The target is the protein component of ribonuclease P from Bacteroidota.

Target sequence: MEEDFGKEYRMHLRTEIDSLFREGRKIHVFPFLSHVLEKPSDSPKFSVVISIPKAKIKQANQRNRMKRMVRECLRKNKEPLLKKTNDAGCLVHFSLVYLSEEVLDYPKLDTTIKQIINRICV

Starting minibinder sequence: EDEIFKRMIDRLREKIEKLRDEAKSPEERRELAMDALEFAAFIIMAFEDEPEIADEAEELFDEAEKLA

Predicted complex (target, then binder):
């Protein structure tokens, strides 16, 4: 089932990512640059896409570890996002582009993600 | 699919040419650089499942960063 959604899912995802770049509101909280797009929705929720360019973090295992930590920070701190999506009746898509060569530890990443979530929710 | 990537890469190359050739001040250079870097990162995300294709966007990201 999940393995069968490849091509059509990727085409949909590419369209959503293009919309984020073209129409999204920018949020800068170093070391992240974010775009945020909110759309009315009968199914309030949020989704994230994460980019860690190879020019910034060369090793794939470090990029994957960072993506995992970012997702954990989002999971831990999702309540304000869920409240916003439910209260406003919206779907929130956002991106996180990592622009530092330093691999942040979990506490700094957590603090930074909280700041980004706070700015998404204003 | 292949056509969408080609158009996005052409747009990214145009942004890099603008950064290289048209920046008149440090402020404008920063703005043009960030615009190119952001778009390159979006292409990388969009084509994450096709690394051979995404590698071109990774190279252009690196080029834009060197020009910043």
């Amino acid at each position: 089932m999940e393995e069968d959604f490849g091509k059509e899912y990727r085409m949909h995802l590419r369209t959503e990512i293009d919309s984020l770049f073209r129409e999204g509101r920018k949020i800068h909280v170093f070391p992240f640059l974010s775009h945020v797009l909110e759309k009315p929705s009968d199914s309030p929720k949020f989704s994230v896409v994460i980019s860690i360019p190879k020019a910034k973090i060369k090793q794939a295992n470090q990029r994957n570890r960072m993506k995992r930590m970012v997702r954990e920070c989002l999971r831990k701190n999702k309540e304000p996002l869920l409240k916003k999506t439910n209260d406003a009746g919206c779907l929130v898509h956002f991106s996180l582009v990592y622009l530092s060569e330093e691999v942040l530890d979990y506490p700094k990443l957590d603090t930074t993600i909280k700041q980004i979530i706070n700015r998404i929710c204003v | 699919e292949d056509e969408i990537f080609k158009r996005m890469i052409d747009r990214l190359r145009e942004k890099i040419e603008k950064l290289r050739d048209e920046a008149k001040s440090p402020e404008e250079r920063r703005e043009l650089a960030m615009d190119a870097l952001e778009f390159a990162a979006f292409i990388i995300m969009a084509f994450e499942d096709e690394p051979e294709i995404a590698d071109e966007a990774e190279e252009l990201f690196d080029e834009a960063e060197k020009l910043a």

All structures and effects on binding described here were computed, and none was measured in a laboratory.

In the first trial, L37M/F42L, on the binder's second helix, was predicted to tighten binding. Met37 reached the target's Leu99, whereas Leu37 had made no lasting contact. Phe42 had lain against the target's Ile17, Leu20, Phe21 and His35, and the smaller Leu42 settled on Ile17 and Val97 as the binder shifted position. The two mutations could not be credited separately, and both entered the running best.

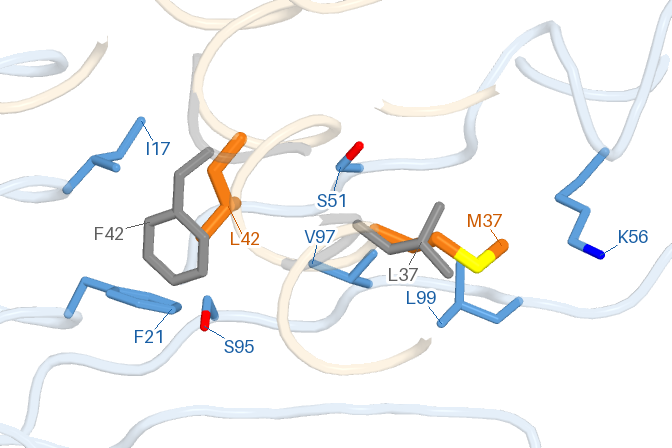
L37M/F42L near the target's Ile17, Phe21, Val97 and Leu99, with old side chains gray, new ones orange and target residues blue. Only one of the repeated predictions is pictured each time, with dashes for its possible hydrogen bonds; the text counts only contacts that most of the models share.

E65N, on the third helix, was predicted to weaken binding. Glu65 had formed a salt bridge with the target's Lys56, and Asn65 offered only a hydrogen bond. The charge pair was apparently worth more than relief from the target's nearby, like-charged Glu101.

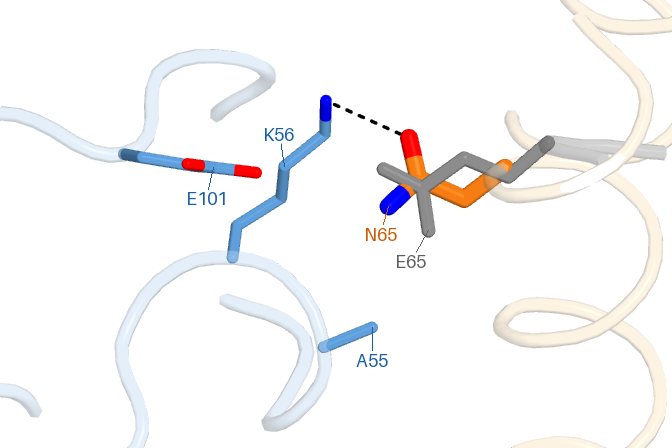
E65N beside the target's Lys56 and Glu101.

With F39K, on the second helix, the modelled interface deteriorated sharply. Lysine lay against the target's Phe21 just as phenylalanine had, although the binder's Met8 and Met37 lost contacts elsewhere. An aliphatic chain may have been a poor substitute for a ring in this setting, but the contacts did little to explain so large an effect.

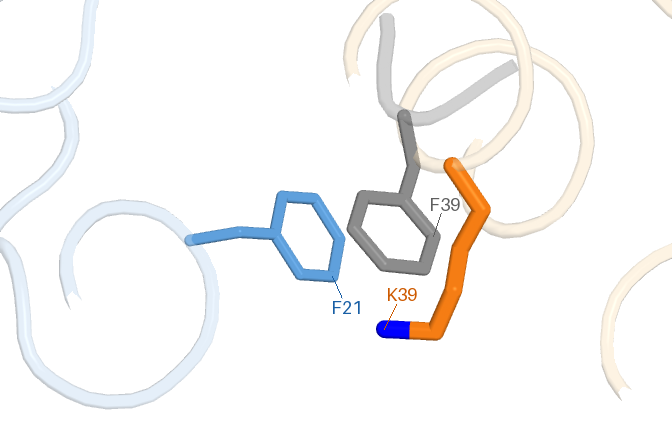
F39K beside the target's Phe21.

E38K, one position earlier, was predicted to be highly damaging. Glu38 had rested on the target's Phe21, Leu33 and Val97 and hydrogen-bonded to His35. Lys38 kept much of the packing but lost that bond and brought a positive charge near the target's Lys26, making repulsion a likely cause.

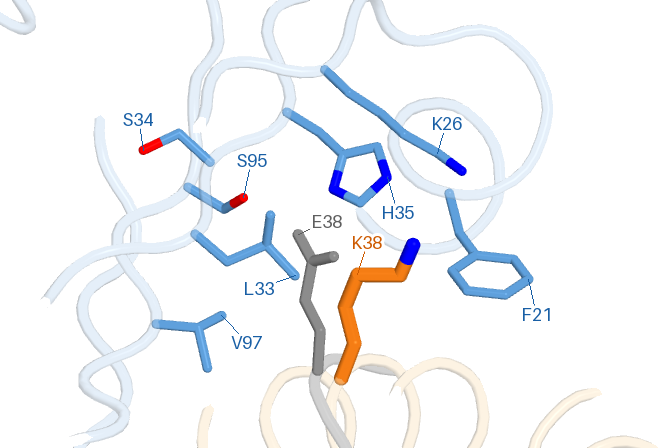
E38K among the target's Phe21, Lys26, Leu33 and His35.

R11Y/F39K was predicted to be advantageous. On the first helix, Arg11 had paired with the target's Asp18 but also sat close to the like-charged Arg22. Tyr11 instead lay against the target's Phe21, which Lys39 also touched. Because F39K alone had fared badly on the same background, the recovery could be traced to tyrosine, which perhaps restored an aromatic partner for Phe21 while easing repulsion. Both mutations were carried forward.

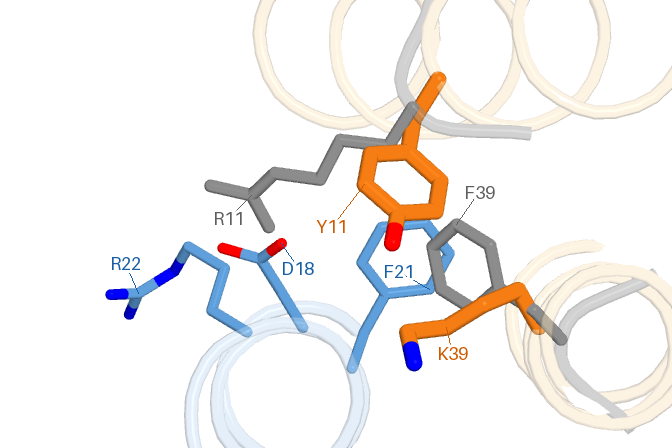
R11Y/F39K near the target's Asp18, Phe21 and Arg22.

The design carrying M45Q, on the second helix, was predicted to bind more weakly than the running best. Gln45 covered the same target strand as methionine, at Val49, Ile50 and Ser51, and added a hydrogen bond to Lys67. In this design, the bond may not have repaid the cost of taking a polar amide out of water.

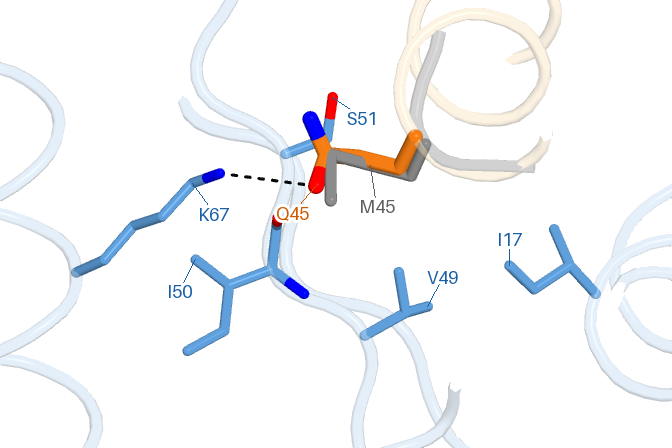
M45Q beside the target's Val49, Ile50, Ser51 and Lys67.

Predicted binding was much weaker with E38K/E58S. Glu38 by now formed a salt bridge with the target's Lys26, and lysine turned that attraction into a meeting of like charges. On the third helix, Ser58 lost the packing and backbone hydrogen bond that Glu58 had made with the target's Lys54. Since E38K had been harmful by itself, the cost of serine remained uncertain.

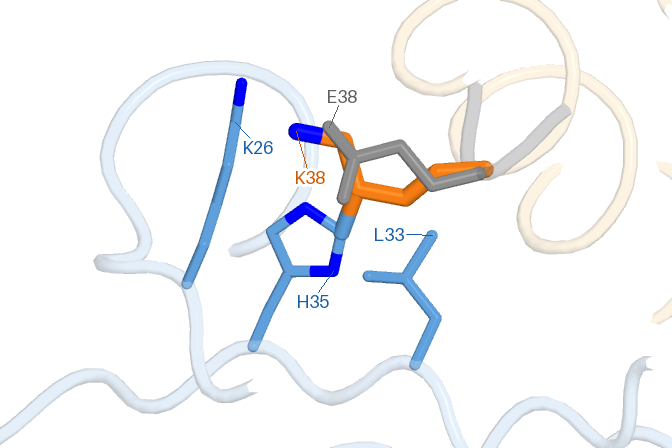
E38K near the target's Lys26, Leu33 and His35.

L42W/E50D caused a marked deterioration of the modelled interface. Trp42 touched the same target residues as Leu42 in the running best: Ile17, Leu20, Phe21 and His35. In the loop after the second helix, the shorter Asp50 lost the salt bridge from Glu50 to the target's Arg14. Crowding by tryptophan, the lost charge pair, or both could have been responsible.

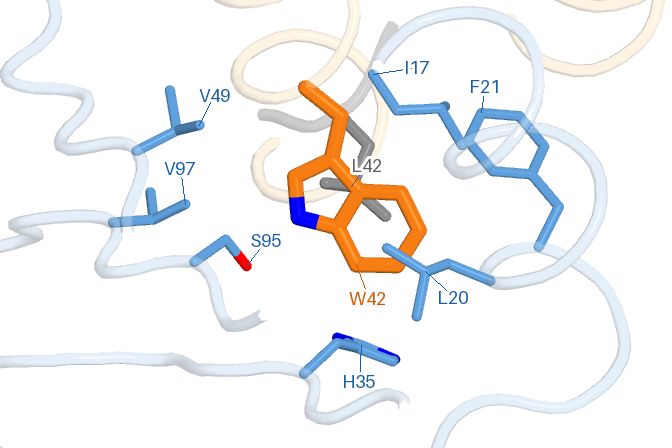
L42W among the target's Ile17, Leu20, Phe21 and His35.

E38H was predicted to be tolerated, and the running best stood. Histidine gave up the salt bridge to the target's Lys26 and the hydrogen bond to His35, but lay against Leu33, His35 and Val97 and bonded to Ser95. The even exchange suggested that this position did not need a negative charge.

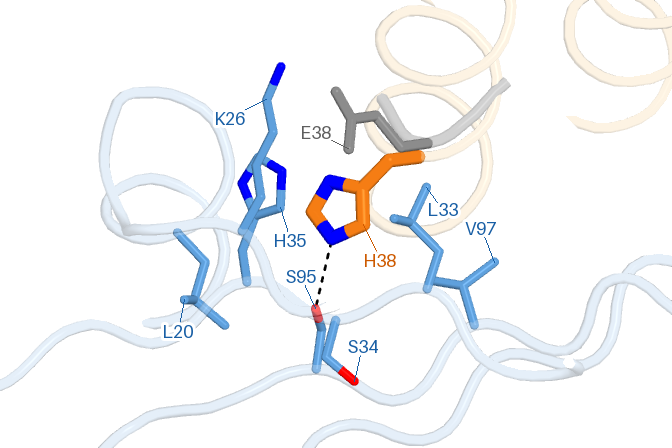
E38H near the target's Lys26, Leu33, His35, Ser95 and Val97.

F47E, at the end of the second helix, was predicted to weaken binding greatly. Phe47 had lain against the target's Arg14, whereas Glu47 found no stable partner despite its complementary charge. An aromatic face can accommodate both the aliphatic stem and the flat guanidinium group of arginine, which may be why the ring mattered.

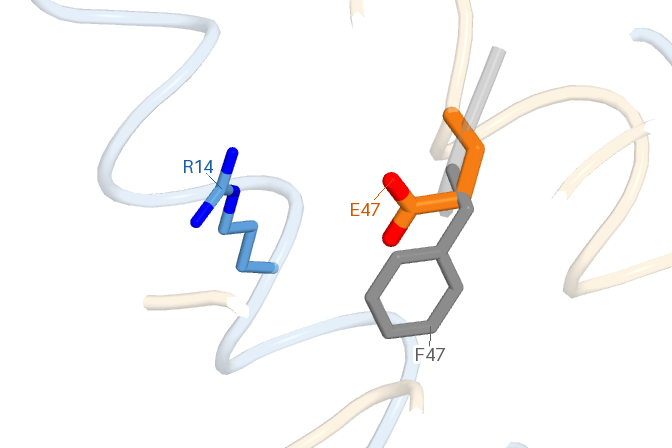
F47E beside the target's Arg14.

The pair E38Q/F61W was predicted to be damaging. Gln38 lost the salt bridge to the target's Lys26, kept the hydrogen bond to His35 and added one to the backbone of Ser34. On the third helix, Trp61 retained the contacts of Phe61 with the target's Pro53, Ala55, Lys56 and Leu99 and also reached Val97. These additions brought no net benefit, and the contacts did not reveal which mutation was at fault.

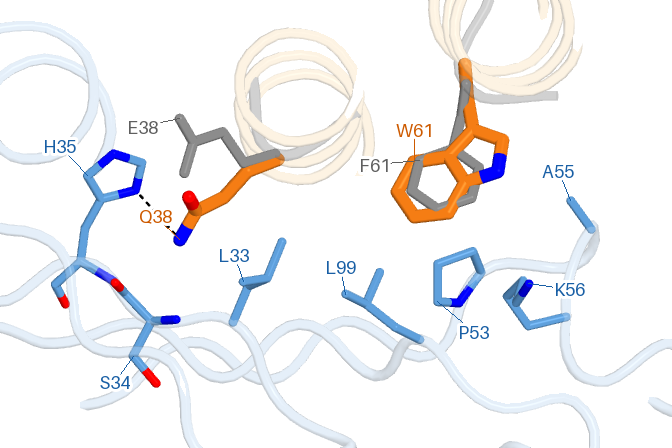
E38Q/F61W near the target's Ser34, His35, Pro53, Lys56 and Leu99.

With E1F/L42I, the binder was expected to hold far more weakly. At the N-terminus, Phe1 lay against the target's Arg14, which Glu1 had only grazed. Ile42 kept the target's Ile17 and gained Ser95 but lost Leu20, Phe21 and His35. A β-branched side chain may have fitted this hydrophobic patch less well than leucine, although it was not tested alone.

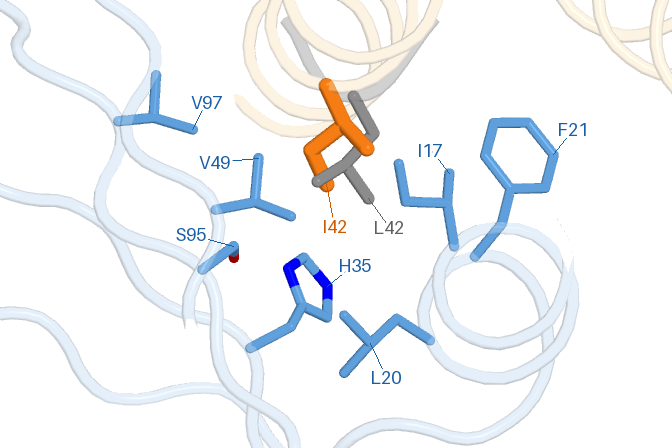
L42I among the target's Ile17, Leu20, Phe21, His35 and Ser95.

E38A improved the modelled interface and joined the running best. Alanine surrendered the salt bridge to the target's Lys26 and the hydrogen bond to His35, resting simply on Leu33 and Val97. Meanwhile, the binder's Glu31 took over the pairing with Lys26 and bonded to the target's His28. A methyl group probably suited these nonpolar neighbours better than a carboxylate did, particularly with another acid available to serve the lysine.

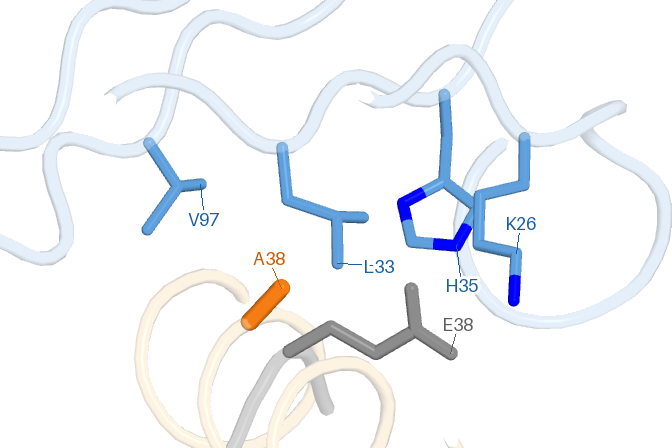
E38A near the target's Lys26, Leu33, His35 and Val97.

R7E/A41G was predicted to loosen binding. On the first helix, the charge reversal exchanged a salt bridge with the target's Asp18 for one with Arg22. Gly41 made a backbone hydrogen bond to the target's Ser51 but lacked the methyl group that Ala41 had placed on Val97. Glycine also tends to destabilize helices, though its share of the loss could not be separated.

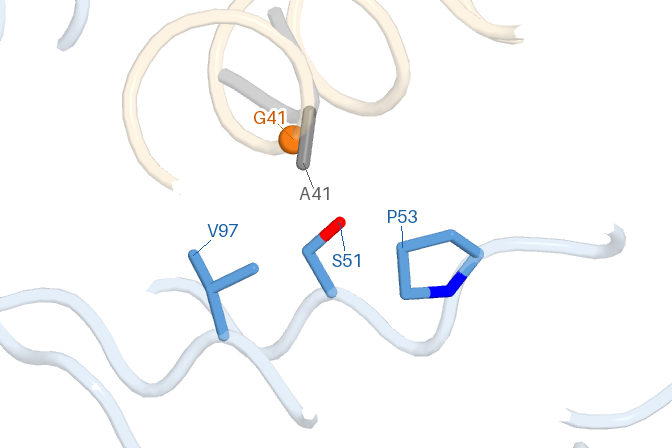
A41G near the target's Ser51, Pro53 and Val97.

The modelled interface deteriorated with M8L/Y11F, both on the first helix. Each new side chain kept its predecessor's contact with the target's Phe21, while Leu8 added Asp18 and Phe11 added Arg22. Elsewhere, the binder's Ala41, Leu42 and Ala46 each lost a hydrophobic partner, though Leu42 gained others. The packing may have been subtly rearranged, but no single contact explained the result.

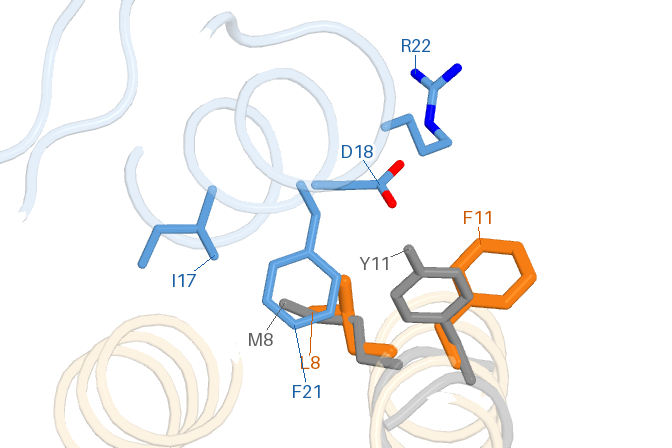
M8L/Y11F near the target's Asp18, Phe21 and Arg22.

S25T/M45Q left predicted binding essentially unchanged and was not retained. Neither serine nor threonine at position 25, in a binder loop, engaged the target consistently. Gln45 kept methionine's contact with the target's Val49 but lost Ser51. The earlier penalty for glutamine did not reappear, suggesting that it depended on the rest of the design.

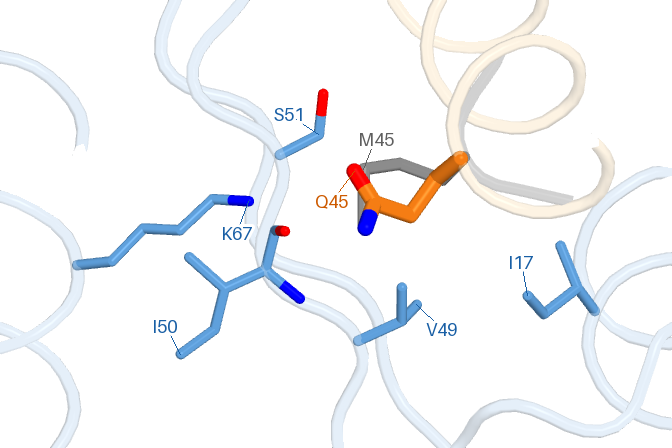
M45Q beside the target's Val49 and Ser51.

M34A/M45Q was predicted to be tolerated, leaving the running best in place. On the second helix, Met34 had lain against the target's His28 and Leu99, which Ala34 only brushed, and Gln45 again retained Val49 alone. Unless the two effects cancelled, neither methionine was essential in this design.

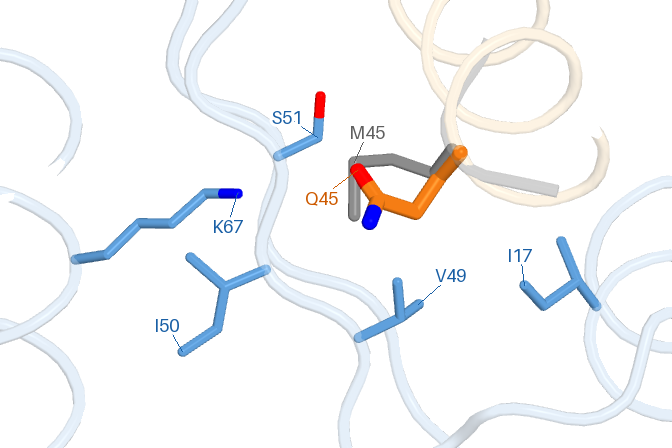
M45Q near the target's Val49, Ile50 and Ser51.

The best design overall carried R11Y/L37M/E38A/F39K/F42L. It was predicted to bind much more tightly than the starting binder, and its interface was modelled with confidence.

Final sequence: EDEIFKRMIDYLREKIEKLRDEAKSPEERRELAMDAMAKAALIIMAFEDEPEIADEAEELFDEAEKLA

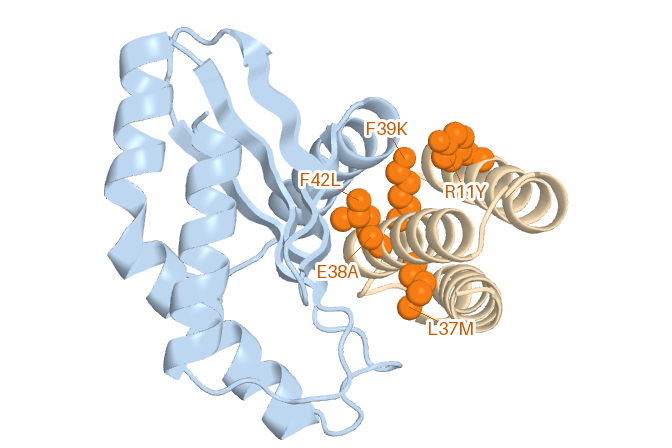
The final complex, with the target pale blue, the binder pale orange and the side chains that differ from the start shown as orange spheres.

The predictions favor a binder that lays modest nonpolar side chains from its second helix over the target's hydrophobic surface: Ala38 on Leu33 and Val97, Ala41 on Val97, Leu42 on Ile17 and Phe21, and Met37 on Leu99. The clearest evidence concerns position 38, where alanine was preferred, histidine was acceptable and lysine, close to the target's Lys26, was strongly disfavored. The binder's positions 34 and 45 appear more permissive, although methionine was the safer choice at 45.

Aromatic rings are favored at binder position 47, against the target's Arg14, and at position 11, against the target's Phe21. Lys39 was acceptable only in the company of Tyr11. Around these contacts, the best model pairs the binder's Arg7 with the target's Asp18, Glu31 with Lys26, Asp49 and Glu50 with Arg14, Glu58 with Lys54, and Glu65 with Lys56, while the binder's Phe61 covers the target loop around Pro53.

The predictions argue against neutralizing the binder's Glu65 or trading its Phe47 for an acid. More tentatively, since these mutations came only in pairs, they discourage tryptophan or isoleucine at 42, glycine at 41 and tryptophan at 61.